# A nanobody against a STAS domain-containing protein

The surface that the nanobody covers on its target, a STAS domain-containing protein, is made mostly of helices and their adjoining loops, with hydrophobic side chains lying among polar and acidic ones. All structures and outcomes described here are computational predictions, and real binding may differ.

Target sequence: MKYQVSEKGNTATARISGQMTFSDRGEVSGLALALTRGNLPEIVVDLSAVEYIDSAGLGVLLILREAAQEKGRTITLTGMTGSVKEVLDLACFDTLFTFKS

Starting nanobody: QVQLVESGGGLVQAGGSLRLSCTASGYTISNFLLAWYRQAPGKERELVAAIAIFNITNYADSVKGRFTISRDNTKNTVSLQMDSLKPEDTAVYYCNAKDVFGRGGPRLNFWGQGTQVTVSS

Predicted structure:
Amino acid sequence: MKYQVSEKGNTATARISGQMTFSDRGEVSGLALALTRGNLPEIVVDLSAVEYIDSAGLGVLLILREAAQEKGRTITLTGMTGSVKEVLDLACFDTLFTFKS
Amino acid sequence: QVQLVESGGGLVQAGGSLRLSCTASGYTISNFLLAWYRQAPGKERELVAAIAIFNITNYADSVKGRFTISRDNTKNTVSLQMDSLKPEDTAVYYCNAKDVFGRGGPRLNFWGQGTQVTVSS
């Protein structure tokens, strides 16, 4: 997977692209650090460019949630469509994350 | 060939308890969304409770606080503990298992045959 992190106002946003199926541990740790280093209260993960997600990709999202919770930050998922939305719904991730269109 | 075998249904008085159990054979269900649905006479089938991968649970509003879904991946089993039963809970209860990821084909979706739960007043 590839990602870009930006900060605006009170929000750090990660835009993820490609396939969320396997990730290097260092890559996931780098993303978590990039999202939390600015000490912004809101974290958004934009999944609009994600083509496919599996159990490893769901694990990445849980790691990011744990990192946000450790710092007392909120975390929101946005932009999910198609098969990504369906997987997240079947995994009941709407009980763990805020979903925004 | 996958089979879901349900047990634990029956007749119970209002305020009582039942525990439904569903065991899968022929497939490992660890990556499946497991659920209990129910259908009362003259009504559409409705979701009662679901337990997803990572043990994330979801409940219909009408059963929250009274019903508890659980899974045991080592026994390939999903269970529904039903407490404080009401006549409105009377229905045929169905076990359901859906493959979350649908790899390389149609998403696998299996149903049990159903077990009757009757709650008398």

Residues are numbered sequentially along each chain, not by an antibody scheme. In the starting binder, CDR2 residues A52, I53, F54 and I56 together cover target L58, L62, A91, C92, F93 and L96. In CDR3, V100 rests on target V87 and L90, F101 meets target D54, S55, L58 and V87, and R107 forms a salt bridge with target E86. CDR1 contributes L33, against target L90. Each mutant is made from, and compared with, the incumbent, the best design so far.

## CDR2 along the helices and their adjoining loop

The first mutant, F54Y/V100I, is more likely to bind, by the model, and becomes the incumbent. Tyrosine keeps the phenylalanine's contacts with target L58 and L62, adds G59, and hydrogen-bonds to the backbone of S55. Binder I53 shifts from target A91 to S55 and L58. Isoleucine at 100 meets target V87 and L90 as valine does, with one more carbon to bury. This comparison cannot divide the credit between the substitutions.

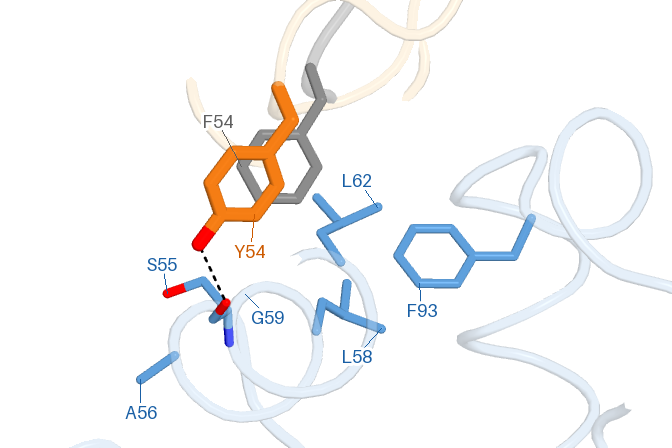
F54Y beside target S55, L58, G59 and L62, with the old side chain in gray, the new one in orange and target residues in blue. Dashes in these pictures mark polar contacts in a single prediction; the description keeps to bonds found in a majority of the models.

With T28S/N58K, computed binding goes up, and both substitutions are carried forward. Neither threonine nor serine at 28 keeps a steady hold on the target. At 58, asparagine touches only target T95, whereas lysine also reaches C92 and forms a salt bridge with D94. The charge pair is the likelier source of the gain, although it is not tested alone here.

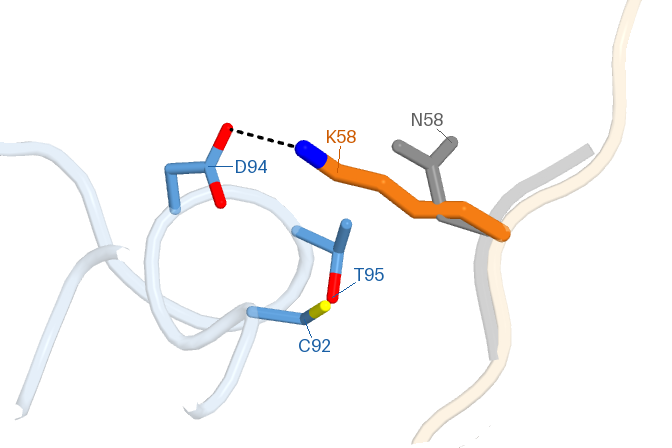
N58K with target C92, D94 and T95.

I56V leaves computed binding about where it was, and the incumbent stays. Valine retains target C92 and L96 but no longer reaches F93, and binder A52 loses its contact with target C92. This hydrophobic patch apparently tolerates a slightly smaller nonpolar side chain.

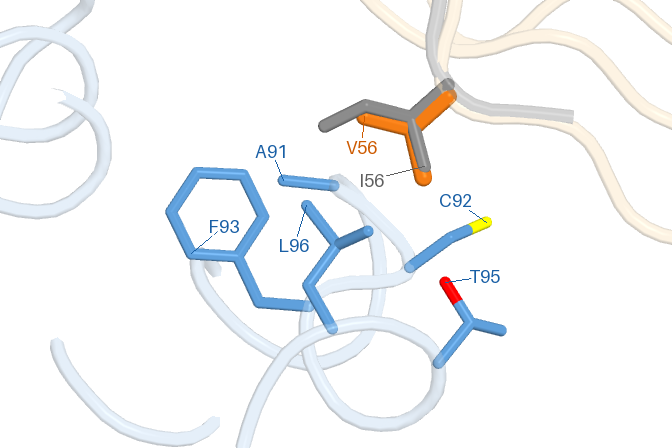
I56V near target C92, F93 and L96.

Y54R/D99S is far less likely to bind, by the model. Arginine keeps only target L62, giving up the tyrosine's hydrogen bond and its packing against L58 and G59. Binder position 99 merely grazes target L90 with either side chain. A flexible, charged residue probably suits the leucine surface poorly, though D99S may share the blame.

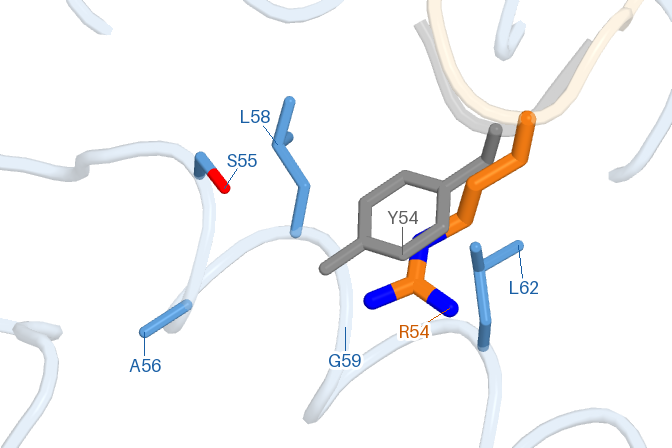
Y54R with target S55, L58, G59 and L62.

K58R makes little difference to computed binding and is not adopted. Arginine preserves the salt bridge with target D94 while losing the lysine's packing against C92 and T95, which suggests that charge matters more here than exact shape.

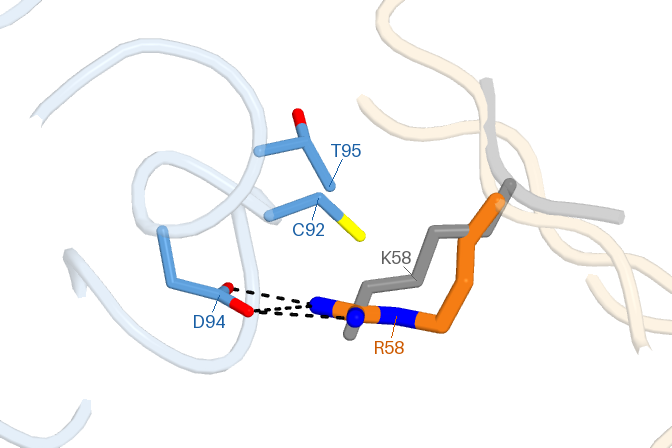
K58R alongside target C92, D94 and T95.

## The hydrophobic surface beneath CDR2 and CDR3

Computed binding goes down with K98S/I100R, and the nanobody takes up a different pose. In the incumbent, K98 lies against target L90, and I100 against V87 and L90. In the mutant, S98 only brushes target S55, and R100 lies on target Y52. Removing the lysine's long stem and placing a charge at 100 plausibly leaves the hydrophobic patch without a suitable partner.

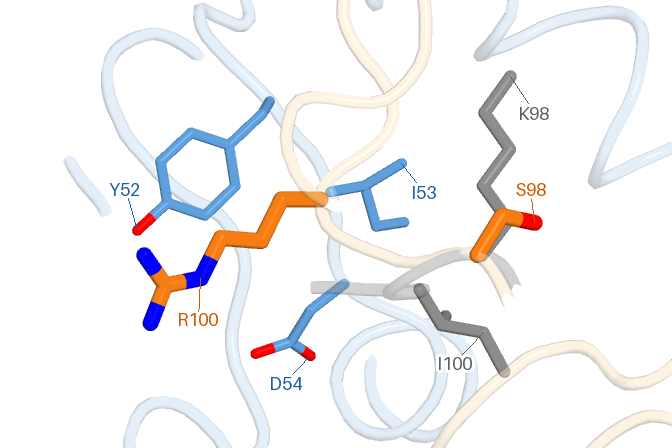
K98S/I100R near target Y52, I53 and D54, with the old binder laid onto the new pose.

Y54I, on its own, makes the nanobody much less likely to bind, by the model. The mutant cannot be placed confidently, so its contacts are unknown. Isoleucine has neither the ring that covers target L58, G59 and L62 nor a hydroxyl to offer the S55 backbone, so hydrophobicity alone seems insufficient.

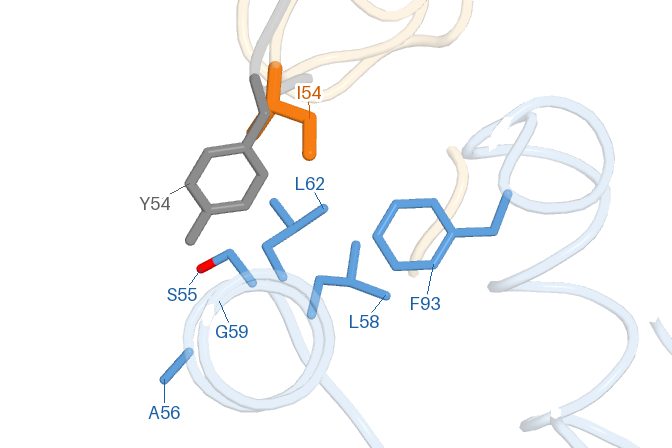
Y54I with target S55, L58, G59 and L62.

For I56T, computed binding falls sharply. Threonine still touches target C92 and L96 and even gains a hydrogen bond to the A91 backbone, but it loses F93, and binder I53 loses target S55. Because the similarly sized valine gives up F93 without evident harm, the likely cost is burying a polar hydroxyl, which one hydrogen bond may not repay.

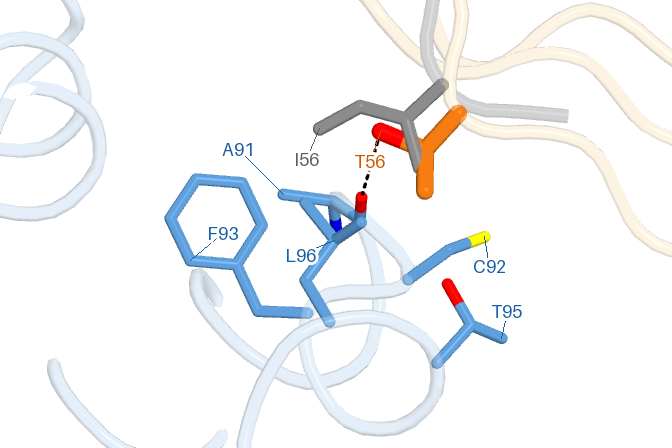
I56T among target A91, C92, F93 and L96.

The model rates Y54D/R107G far less likely to bind and finds no reliable pose for it. Aspartate puts a short, charged group in place of the ring that covers the target leucines, while glycine removes the side chain that pairs with target E86 and leans on L90. Either loss could account for the result.

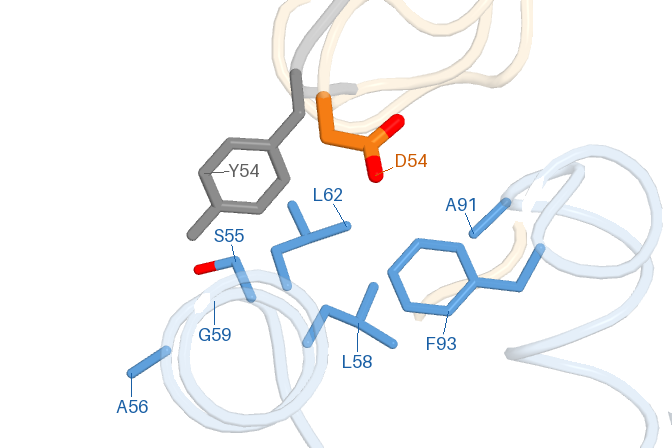
Y54D near target S55, L58 and L62, with the mutant laid onto the earlier design's pose.

I100V, a return to the starting residue, lowers computed binding. Both side chains touch target V87 and L90, so the contacts alone do not explain the difference, though isoleucine may fill the space more snugly. This reversal suggests that V100I contributes to the first mutant's gain.

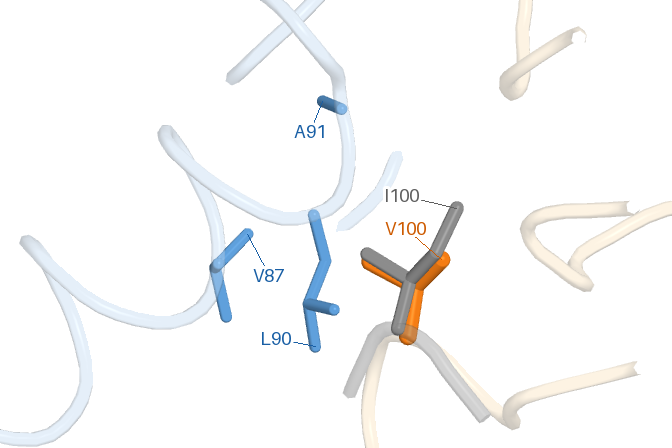
I100V against target V87, L90 and A91.

The double reversal K58N/I100V sends computed binding far down. Valine again keeps target V87 and L90, but asparagine retains only T95, losing C92 and the salt bridge with D94. Since the fall is larger than for I100V alone, the lysine at binder position 58 appears to make its own contribution.

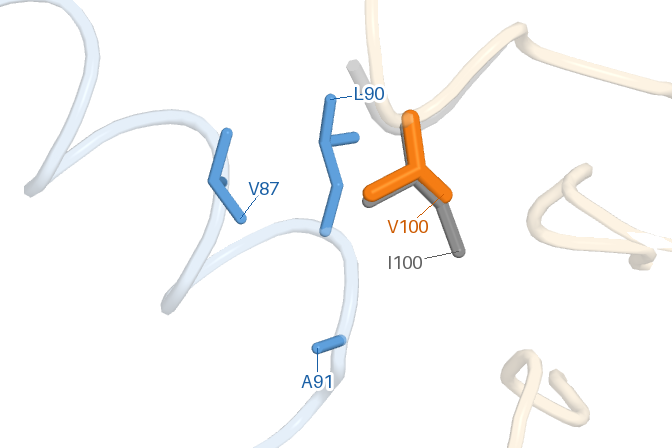
The I100V substitution of K58N/I100V, with target V87, L90 and A91.

## The CDR3 loop and the aromatic contacts

D99E is more likely to bind, by the model, and this mutant becomes the incumbent. Glutamate keeps the negative charge and adds one methylene group, yet both residues only skim target L90. The contacts offer no explanation for the gain.

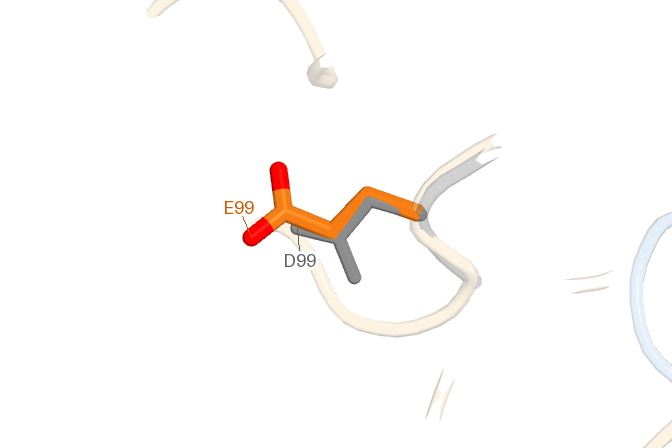
D99E, with no target residue close enough to be drawn.

With Y54Q/R103S, computed binding declines. Glutamine hardly reaches target L62 and reproduces none of the tyrosine's other contacts. Binder R103 hydrogen-bonds to target Q19 and Y52 and lies against the latter, whereas the short serine makes no lasting contact. Two separate attachments are lost together, so their costs cannot be told apart.

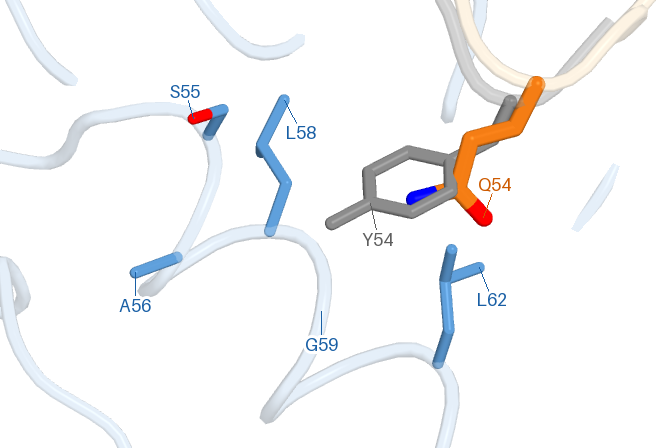
Y54Q beside target S55, L58, G59 and L62.

I56W/F101N is predicted to be far less likely to bind, and its placement on the target is uncertain. Tryptophan may be too bulky for the isoleucine's site on target C92, F93 and L96. Asparagine, small and polar, is probably a poor replacement for the ring that spans target D54, S55, L58 and V87. Neither effect is isolated.

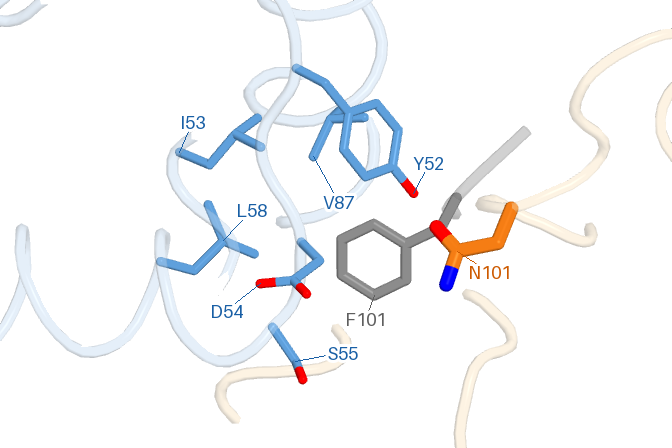
F101N near target D54, S55, L58 and V87, with the mutant laid onto the earlier design's pose.

Y54W/E99D brings a large drop in computed binding. Tryptophan keeps target L58 and L62 and adds F93, but loses G59 and the hydrogen bond to S55. Binder I53 also parts from target S55 and L58, and binder R103 stops packing against target Y52. Position 99 remains at the margin of target L90. E99D undoes an earlier gain and presumably explains some of the drop, while the larger ring may add to it by unsettling its neighbours.

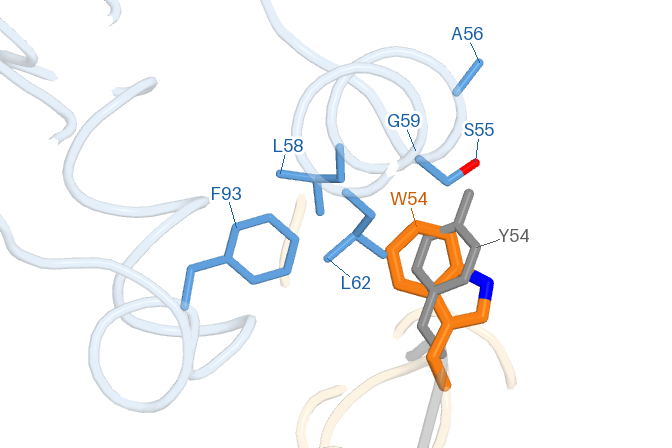
Y54W with target S55, L58, L62 and F93.

F101I/R107S is much less likely to bind, by the model. Isoleucine keeps target D54, S55 and V87 but falls short of L58, which phenylalanine reaches. Serine scarcely meets target E86, losing the arginine's salt bridge and its packing against E86 and L90. Both losses plausibly contribute.

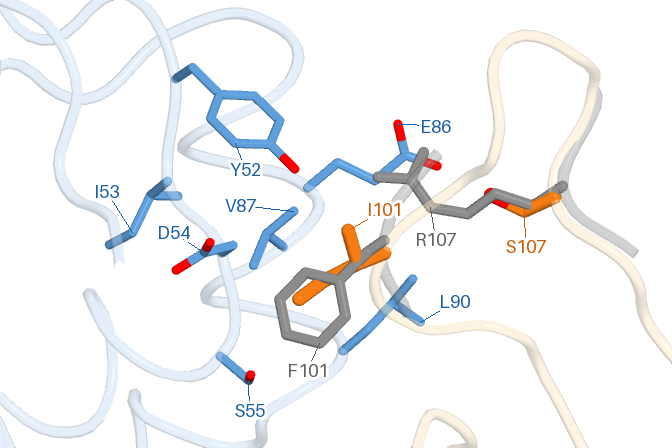
F101I/R107S with target D54, S55, E86, V87 and L90.

## The interface as a whole

The best design overall carries T28S/F54Y/N58K/D99E/V100I. By the model it is far more likely to bind than the starting nanobody, and its interface is predicted with confidence.

Final nanobody: QVQLVESGGGLVQAGGSLRLSCTASGYSISNFLLAWYRQAPGKERELVAAIAIYNITKYADSVKGRFTISRDNTKNTVSLQMDSLKPEDTAVYYCNAKEIFGRGGPRLNFWGQGTQVTVSS

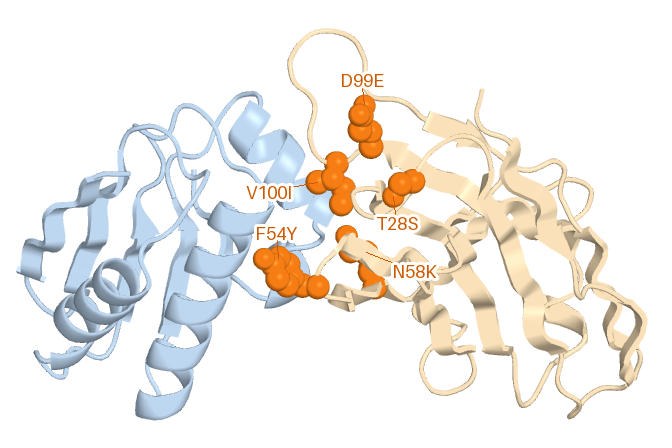
The final complex, with the target in pale blue, the binder in pale orange and the side chains that differ from the start as orange spheres.

The predictions favor a binder that covers the target's hydrophobic surface and pairs with the acidic residues nearby. In CDR2, they favor tyrosine at 54, spanning target L58, G59 and L62 and hydrogen-bonding to the S55 backbone. Binder position 56 suits isoleucine or valine against target C92 and L96, and position 58 suits lysine or arginine opposite target D94.

In CDR3, isoleucine is preferred to valine at 100, beside target L90, and glutamate to aspartate at 99, for no evident structural reason. The predictions also favor keeping K98 on target L90, the F101 ring on target L58 and V87, R103 at target Q19 and Y52, and R107 at target E86, although each of these is changed only alongside another substitution.

The clearest things to avoid are isoleucine in place of the tyrosine at binder position 54 and a polar side chain such as threonine at 56. The double mutants also argue, less directly, against charged, amide or bulkier residues at 54, tryptophan at 56, a charge at 100, and the loss of either salt bridge.